Biochemist: The target is a dermatopontin-like protein from Biomphalaria, and the binder is an 88-residue minibinder. Nothing here has been tested in the lab: the structures, and every effect on binding, are a model's predictions.

Target sequence: MPTAHVNIFLLGLALVHGYVNEFDRPFSFKCGENKIISHLSSVHDNRFEDRVFDIFCRSVSFTRNCAQSDYVNDFRKPINFVCPSKKFLTGIESYHKNEFEDRRFRFTCCTASESPGGCNTTSYLNEYDSEMTFSLPQGQGIRGLRSSFNRYYHDRRWRLTLCKL

Starting binder, our first reference: NEAGMPPAARRALHKKEIAKKLATIKVDLDMSSDIDSPELKQMQARLAELRAQFEALLASDDPAAIAALQRQVQQLFDQVKQFILRHQ

Here is the predicted structure of the unmutated complex.
Amino acid sequence: MPTAHVNIFLLGLALVHGYVNEFDRPFSFKCGENKIISHLSSVHDNRFEDRVFDIFCRSVSFTRNCAQSDYVNDFRKPINFVCPSKKFLTGIESYHKNEFEDRRFRFTCCTASESPGGCNTTSYLNEYDSEMTFSLPQGQGIRGLRSSFNRYYHDRRWRLTLCKL
Amino acid sequence: NEAGMPPAARRALHKKEIAKKLATIKVDLDMSSDIDSPELKQMQARLAELRAQFEALLASDDPAAIAALQRQVQQLFDQVKQFILRHQ
Repeated sequence: MPTAHVNIFLLGLALVHGYVNEFDRPFSFKCGENKIISHLSSVHDNRFEDRVFDIFCRSVSFTRNCAQSDYVNDFRKPINFVCPSKKFLTGIESYHKNEFEDRRFRFTCCTASESPGGCNTTSYLNEYDSEMTFSLPQGQGIRGLRSSFNRYYHDRRWRLTLCKL
Repeated sequence: NEAGMPPAARRALHKKEIAKKLATIKVDLDMSSDIDSPELKQMQARLAELRAQFEALLASDDPAAIAALQRQVQQLFDQVKQFILRHQ
């Protein structure tokens, strides 16, 4: 009779954490149809030397021609990724490896605008070991992600490139 | 909170944490191997000693030995972080 136990356990974990992954575990997140990623938050834990991520999406008029990149970084190496063909970020996949205390990432990007426009790059969204919280301004989408790994903190800082839809 | 865990589960968690830190120390020291430093050589030797102690510990599962090794691995881990800071 696993039903009641499973429901209580799953509901409790999902409501308490709200993250797409557990520490040291992989995750695969993609928005549904006609949505782009609109919120990223993350917490680092020094015991695990890793992050958990919370990701939300926002509706847009359309998404088309979605494609996933290869993994964009080796462990401990910088990320400098831009969605090709003026596409916008709609998915993130990642896995962790203990000996490197780091993650590799790959991204899904979709066309989400007929004439995407001016871009700007944020400041760093987090300091090492600190919480990251990002909410996408209205009328924009995420087109790029940059990150560097620090050997002292065993952590990454993140910057985003945002462009008008 | 590990205080509520069964003793065997706590020991397994602590062993996992030791193994993880030893692996990270190895990578951090290997990436620093071009630095000619007596401290680096001492840390490399210490790592080898702690790895041997960990292998012996797996056979015994003694809680006091696990706790002692966890402290010693943490000390080396912190030493390596300070070394990286001084040589970045």

The first variant carries two mutations in the binder's helix 1, Leu13 to Ile and Glu17 to Lys. How does it fare?

Structural biologist: It is predicted to diminish binding, so the reference stays. Ile13 keeps a greasy side chain, while Lys17 reverses a charge. The model finds no dependable placement on the target for either binder, so contacts can't explain the drop or divide the blame.

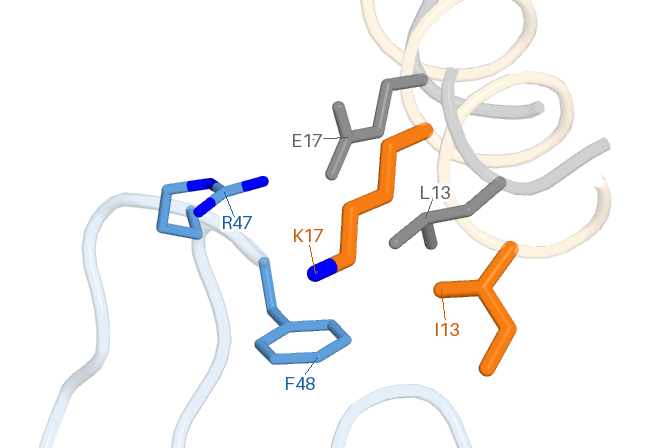
Close-up of Leu13 to Ile and Glu17 to Lys, with the old side chains gray, the new ones orange and the target's Arg47 and Phe48 blue. These views use one predicted model apiece and draw its polar contacts as dashes; some don't hold up in repeat predictions, and the text doesn't count them.

Biochemist: Next, Thr24 to Ser in helix 1 with Lys81 to Asn in helix 3. One trims a methyl group; the other removes a positive charge.

Structural biologist: The modelled interface deteriorates, and the reference is kept. Neither binder is placed with confidence here either, so which mutation matters, and why, stays open.

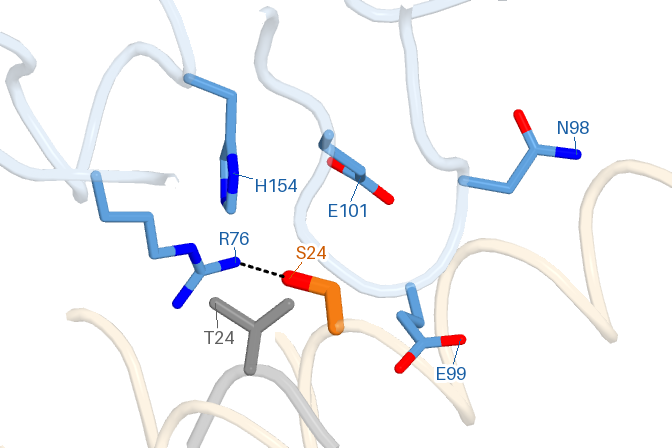
Close-up of Thr24 to Ser, with the target's Arg76, Asn98, Glu99, Glu101 and His154.

Biochemist: What about Ala23 to Val in helix 1 and Phe77 to Met in helix 3? Both new side chains are still nonpolar.

Structural biologist: This pair is also predicted to diminish binding, and neither mutation is carried forward. Met77 gives up an aromatic ring and Val23 adds bulk, but without a trustworthy pose before or after, I can't tie the loss to either.

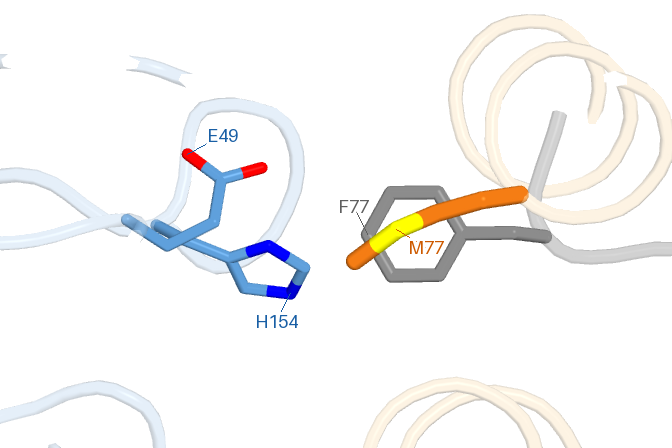
Close-up of Phe77 to Met, with the target's Glu49 and His154.

Biochemist: Then Glu2 to Lys, in the loop before helix 1, together with Thr24 to Ile. That is a charge reversal plus the loss of a hydroxyl.

Structural biologist: Predicted binding falls, and the reference is unchanged. The contacts are again unresolved on both sides of the comparison, so they offer no explanation.

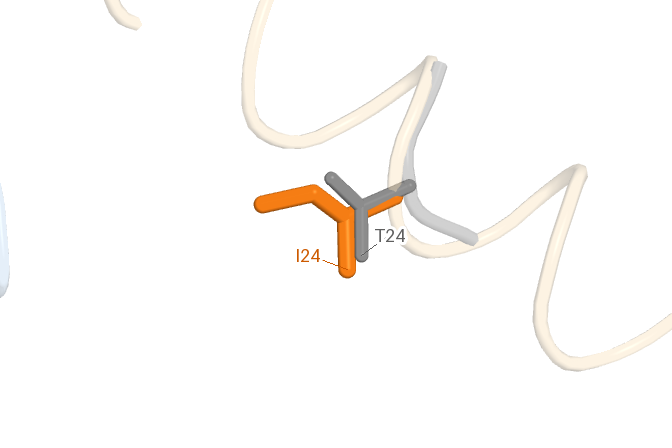
Close-up of Thr24 to Ile, the old binder laid onto the new pose, with no target residue close enough to be drawn.

Biochemist: Now two neighbours near the end of helix 3: Ile84 to Ser, which is smaller and polar, and Leu85 to Phe, which is larger and aromatic.

Structural biologist: The modelled interface gets worse, so Ile84 and Leu85 remain. The model commits to no position for either binder, and the two effects can't be separated.

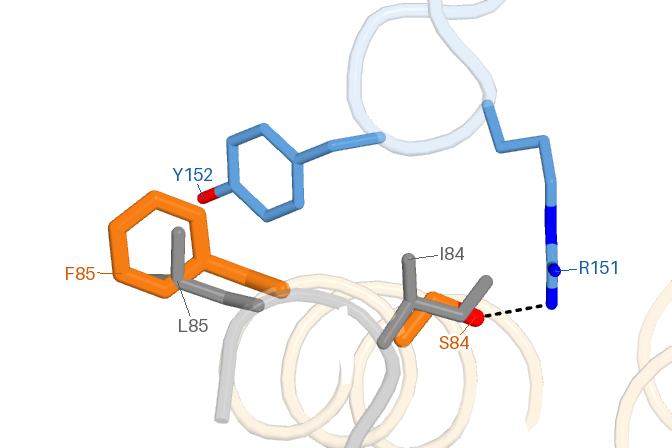
Close-up of Ile84 to Ser and Leu85 to Phe, with the target's Arg151 and Tyr152.

Biochemist: Back in helix 1, Leu13 to Tyr is paired with Asp28 to Lys, another charge reversal.

Structural biologist: That variant is predicted to diminish binding, and the reference stands. With no reliable contacts for Leu13, Asp28 or their replacements, the cause is unknown.

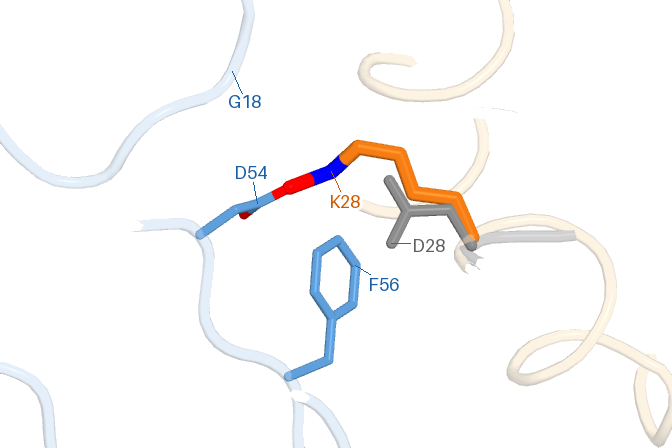
Close-up of Asp28 to Lys, the old binder laid onto the new pose, with the target's Gly18, Asp54 and Phe56.

Biochemist: A single mutation this time: Met31 to Tyr, in helix 1.

Structural biologist: Predicted binding is about the same, so Met31 is kept. The reference still has no settled pose, whereas Tyr31 is modelled against the target's Arg76 and Arg151. That contact brings no clear gain.

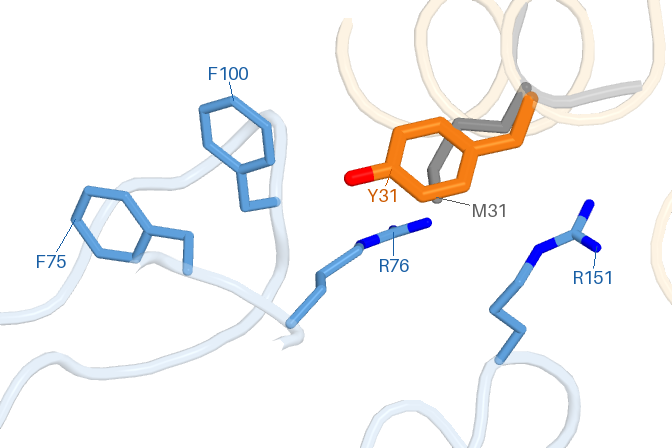
Close-up of Met31 to Tyr, the old binder laid onto the new pose, with the target's Phe75, Arg76, Phe100 and Arg151.

Biochemist: Next, Lys16 to Tyr in helix 1 with Phe77 to Lys in helix 3. One position loses a positive charge and the other gains one.

Structural biologist: The pair is predicted to boost binding by a large margin and becomes the new reference. Tyr16 hydrogen-bonds to the target's Asp24 and Asn98 and packs against Phe48, while Lys77 forms salt bridges with Glu49 and Glu101. A likely reason is that each side chain suits its surroundings, aromatic beside Phe48 and positive beside the glutamates. The two were not tested apart, so they share the credit.

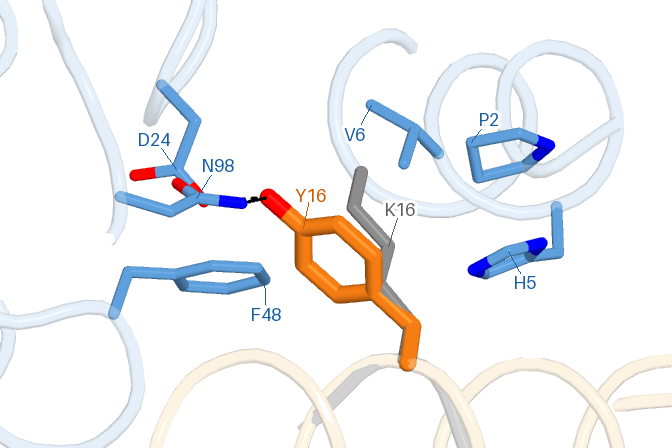
Close-up of Lys16 to Tyr, the old binder laid onto the new pose, with the target's Pro2, His5, Val6, Asp24, Phe48 and Asn98.

Biochemist: Does Met31 to Tyr behave differently in this new reference?

Structural biologist: No, the modelled interface is again about level, and Met31 stays. Both side chains pack on the target's Arg76 and Arg151. With Tyr31, the binder's Asp28 loses its salt bridge with Arg151, which may cancel whatever the aromatic ring adds.

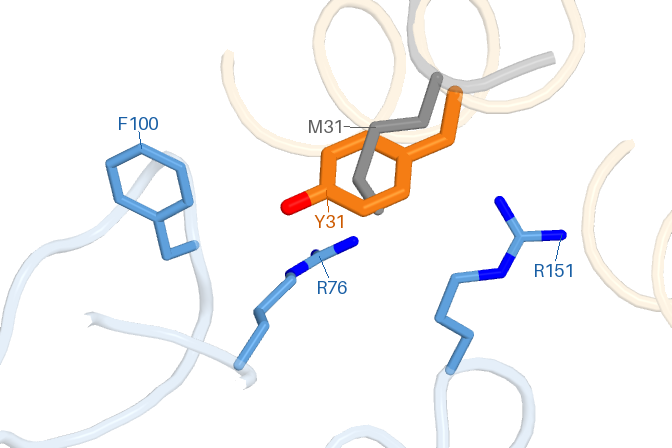
Close-up of Met31 to Tyr, with the target's Arg76, Phe100 and Arg151.

Biochemist: Consider Leu13 to Phe with Lys20 to Gln, both in helix 1. The first enlarges a nonpolar group; the second removes a charge.

Structural biologist: The modelled interface deteriorates badly, and both mutations are dropped. In the reference, Leu13 packs on the target's Phe48. Lys20 makes salt bridges with Asp24 and Glu101, hydrogen-bonds to Asn98 and to the backbone of Phe48, and packs on Phe48 and Asn98. The variant has no confident pose. Neutral Gln20 cannot form those salt bridges, which probably contributes, though Phe13 may too.

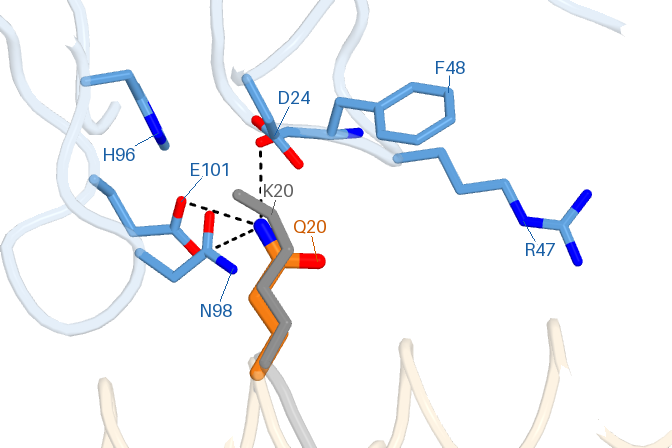
Close-up of Lys20 to Gln, with the target's Asp24, Arg47, Phe48, His96, Asn98 and Glu101.

Biochemist: And Ala12 to Phe with Glu17 to Pro, also within helix 1?

Structural biologist: Predicted binding drops sharply, so the reference holds. Ala12 makes no lasting contact with the target, while Glu17 packs on Arg47 and pairs with its charge. The variant's placement is lost altogether. Proline fits poorly inside a helix, a plausible cause, but Phe12 can't be cleared.

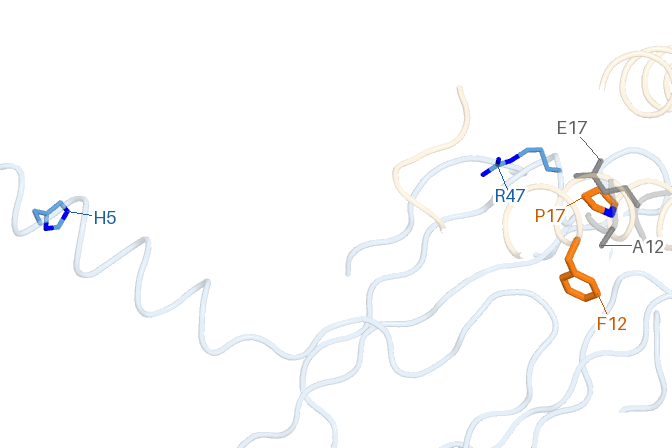
Close-up of Ala12 to Phe and Glu17 to Pro, with the target's His5 and Arg47.

Biochemist: Glu17 again, now to Leu and on its own. That would give up the charge pair with Arg47.

Structural biologist: The modelled interface improves, and Leu17 joins the reference. The salt bridge goes, but Leu17 still packs on the target's Arg47 and now reaches Phe48 as well. The added nonpolar contact with Phe48 probably outweighs the lost charge pair. As the only mutation, it earns the credit.

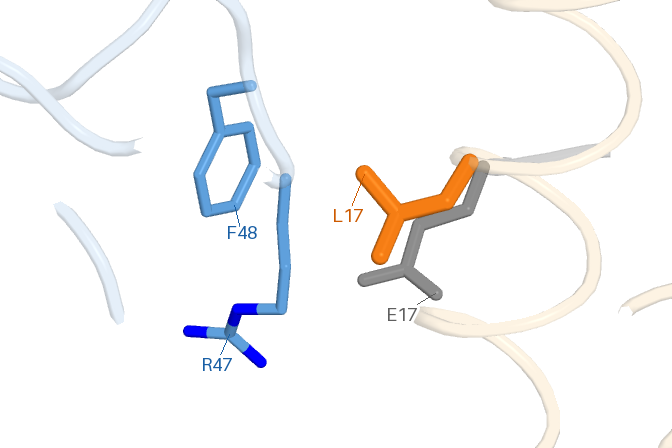
Close-up of Glu17 to Leu, with the target's Arg47 and Phe48.

Biochemist: Now Lys21 to Asn alongside Thr24 to Ser, both in helix 1.

Structural biologist: Together they are predicted to boost binding, and both are carried forward. Lys21 only grazes the target's Arg47, and Asn21 only grazes Glu101. Ser24 keeps the hydrogen bond to Glu101 and packs on Glu99 and Glu101, but loses Thr24's bond to the backbone of Asn98. Elsewhere, Lys77 packs on Glu49, Lys81 forms a salt bridge with Glu49 and Gln82 hydrogen-bonds to Tyr152, while Tyr16 no longer packs on Val6. Taking a positive charge away from Arg47 may help, but the pair can't be split.

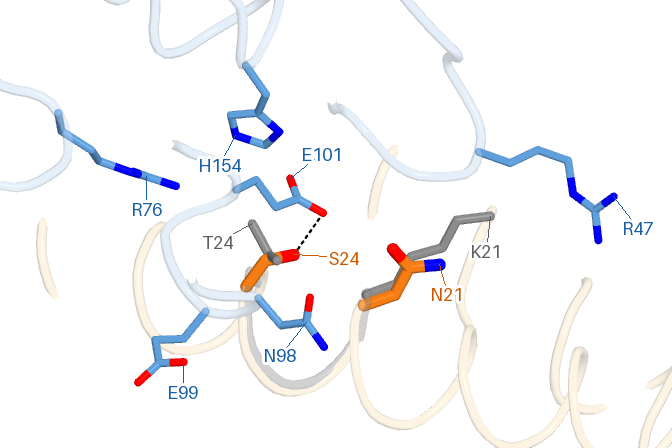
Close-up of Lys21 to Asn and Thr24 to Ser, with the target's Arg47, Arg76, Asn98, Glu99, Glu101 and His154.

Biochemist: Met31 to Tyr returns, this time beside Ser32 to Tyr.

Structural biologist: The modelled interface improves, and both tyrosines enter the reference. Met31 packs on the target's Arg76 and Arg151; Tyr31 packs on Arg151 and hydrogen-bonds to it. Ser32 gives up a hydrogen bond to Arg151, which Tyr32 merely brushes. Ile84 gains packing on Tyr152, but Ser24 loses its hydrogen bond to Glu101, and Asp28 loses both its salt bridge and its backbone hydrogen bond to Arg151. So mixed a tally doesn't really explain the gain, which belongs to the pair.

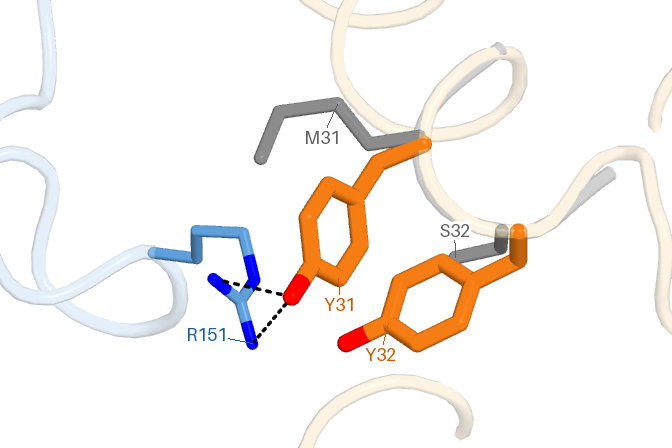
Close-up of Met31 to Tyr and Ser32 to Tyr, the old binder laid onto the new pose, with the target's Arg151.

Biochemist: What do Ala9 to Val in helix 1 and Lys81 to Arg in helix 3 do?

Structural biologist: Predicted binding hardly moves, and the reference is retained. Neither Ala9 nor Val9 holds a steady contact. Lys81 packs on the target's Tyr152; Arg81 does too, and adds a hydrogen bond to that residue's backbone. Arginine keeps the positive charge, which may be why so little changes.

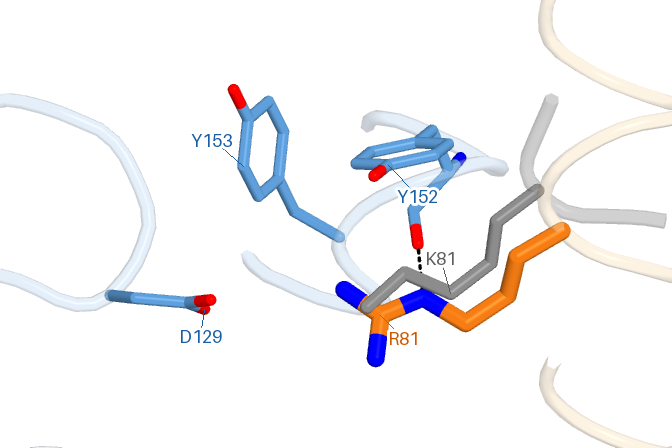
Close-up of Lys81 to Arg, with the target's Asp129, Tyr152 and Tyr153.

Biochemist: Which design finishes best, then?

Structural biologist: The variant that brought in Tyr31 and Tyr32, which also carries Tyr16, Leu17, Asn21, Ser24 and Lys77. Its predicted binding is far better than the starting binder's, and its modelled pose is confident.

Final binder: NEAGMPPAARRALHKYLIAKNLASIKVDLDYYSDIDSPELKQMQARLAELRAQFEALLASDDPAAIAALQRQVQQLKDQVKQFILRHQ

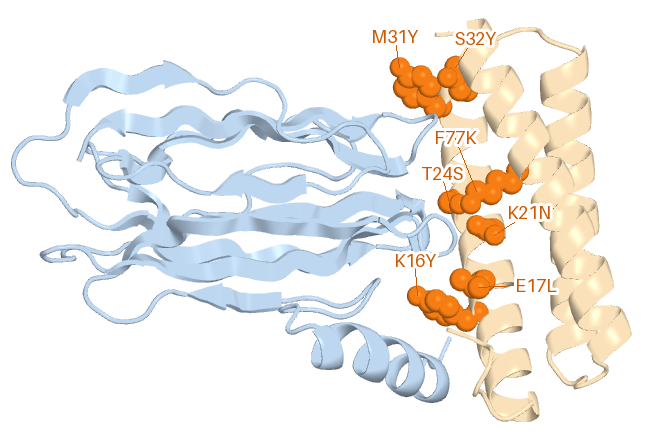
The whole final complex, with the target pale blue, the binder pale orange and the side chains that differ from the start shown as orange spheres.

Biochemist: What does this target want from a binder?

Structural biologist: The predictions favor a helix 1 that presents nonpolar and aromatic groups to Phe48: Leu13, Tyr16 and Leu17. Only Leu17 is supported by a mutation tested alone. Ile, Tyr and Phe at 13 all accompany losses, but always with a second mutation.

Charge should complement the target. Lys20 faces Asp24 and Glu101, and Lys77 faces Glu49. Asp28 pairs with Arg76, and Glu2 with Arg47. Variants that neutralize Lys20 or reverse Asp28 or Glu2 are all predicted to be worse, though each carries another mutation.

Position 24 sits against Glu99 and Glu101 and seems to suit a small polar residue, but Ser24 appears in both a losing and a winning pair. Tyr31 meets Arg151, yet shows a gain only together with Tyr32. In helix 3, Ile84 and Leu85 offer nonpolar packing near Tyr152, and position 81 appears to accept either Lys or Arg.

What to avoid, on these predictions, is proline within helix 1, lost or reversed charge where the target carries the opposite one, and polar swaps at the nonpolar end of helix 3. The evidence for each comes from paired mutations, so these are leanings rather than rules.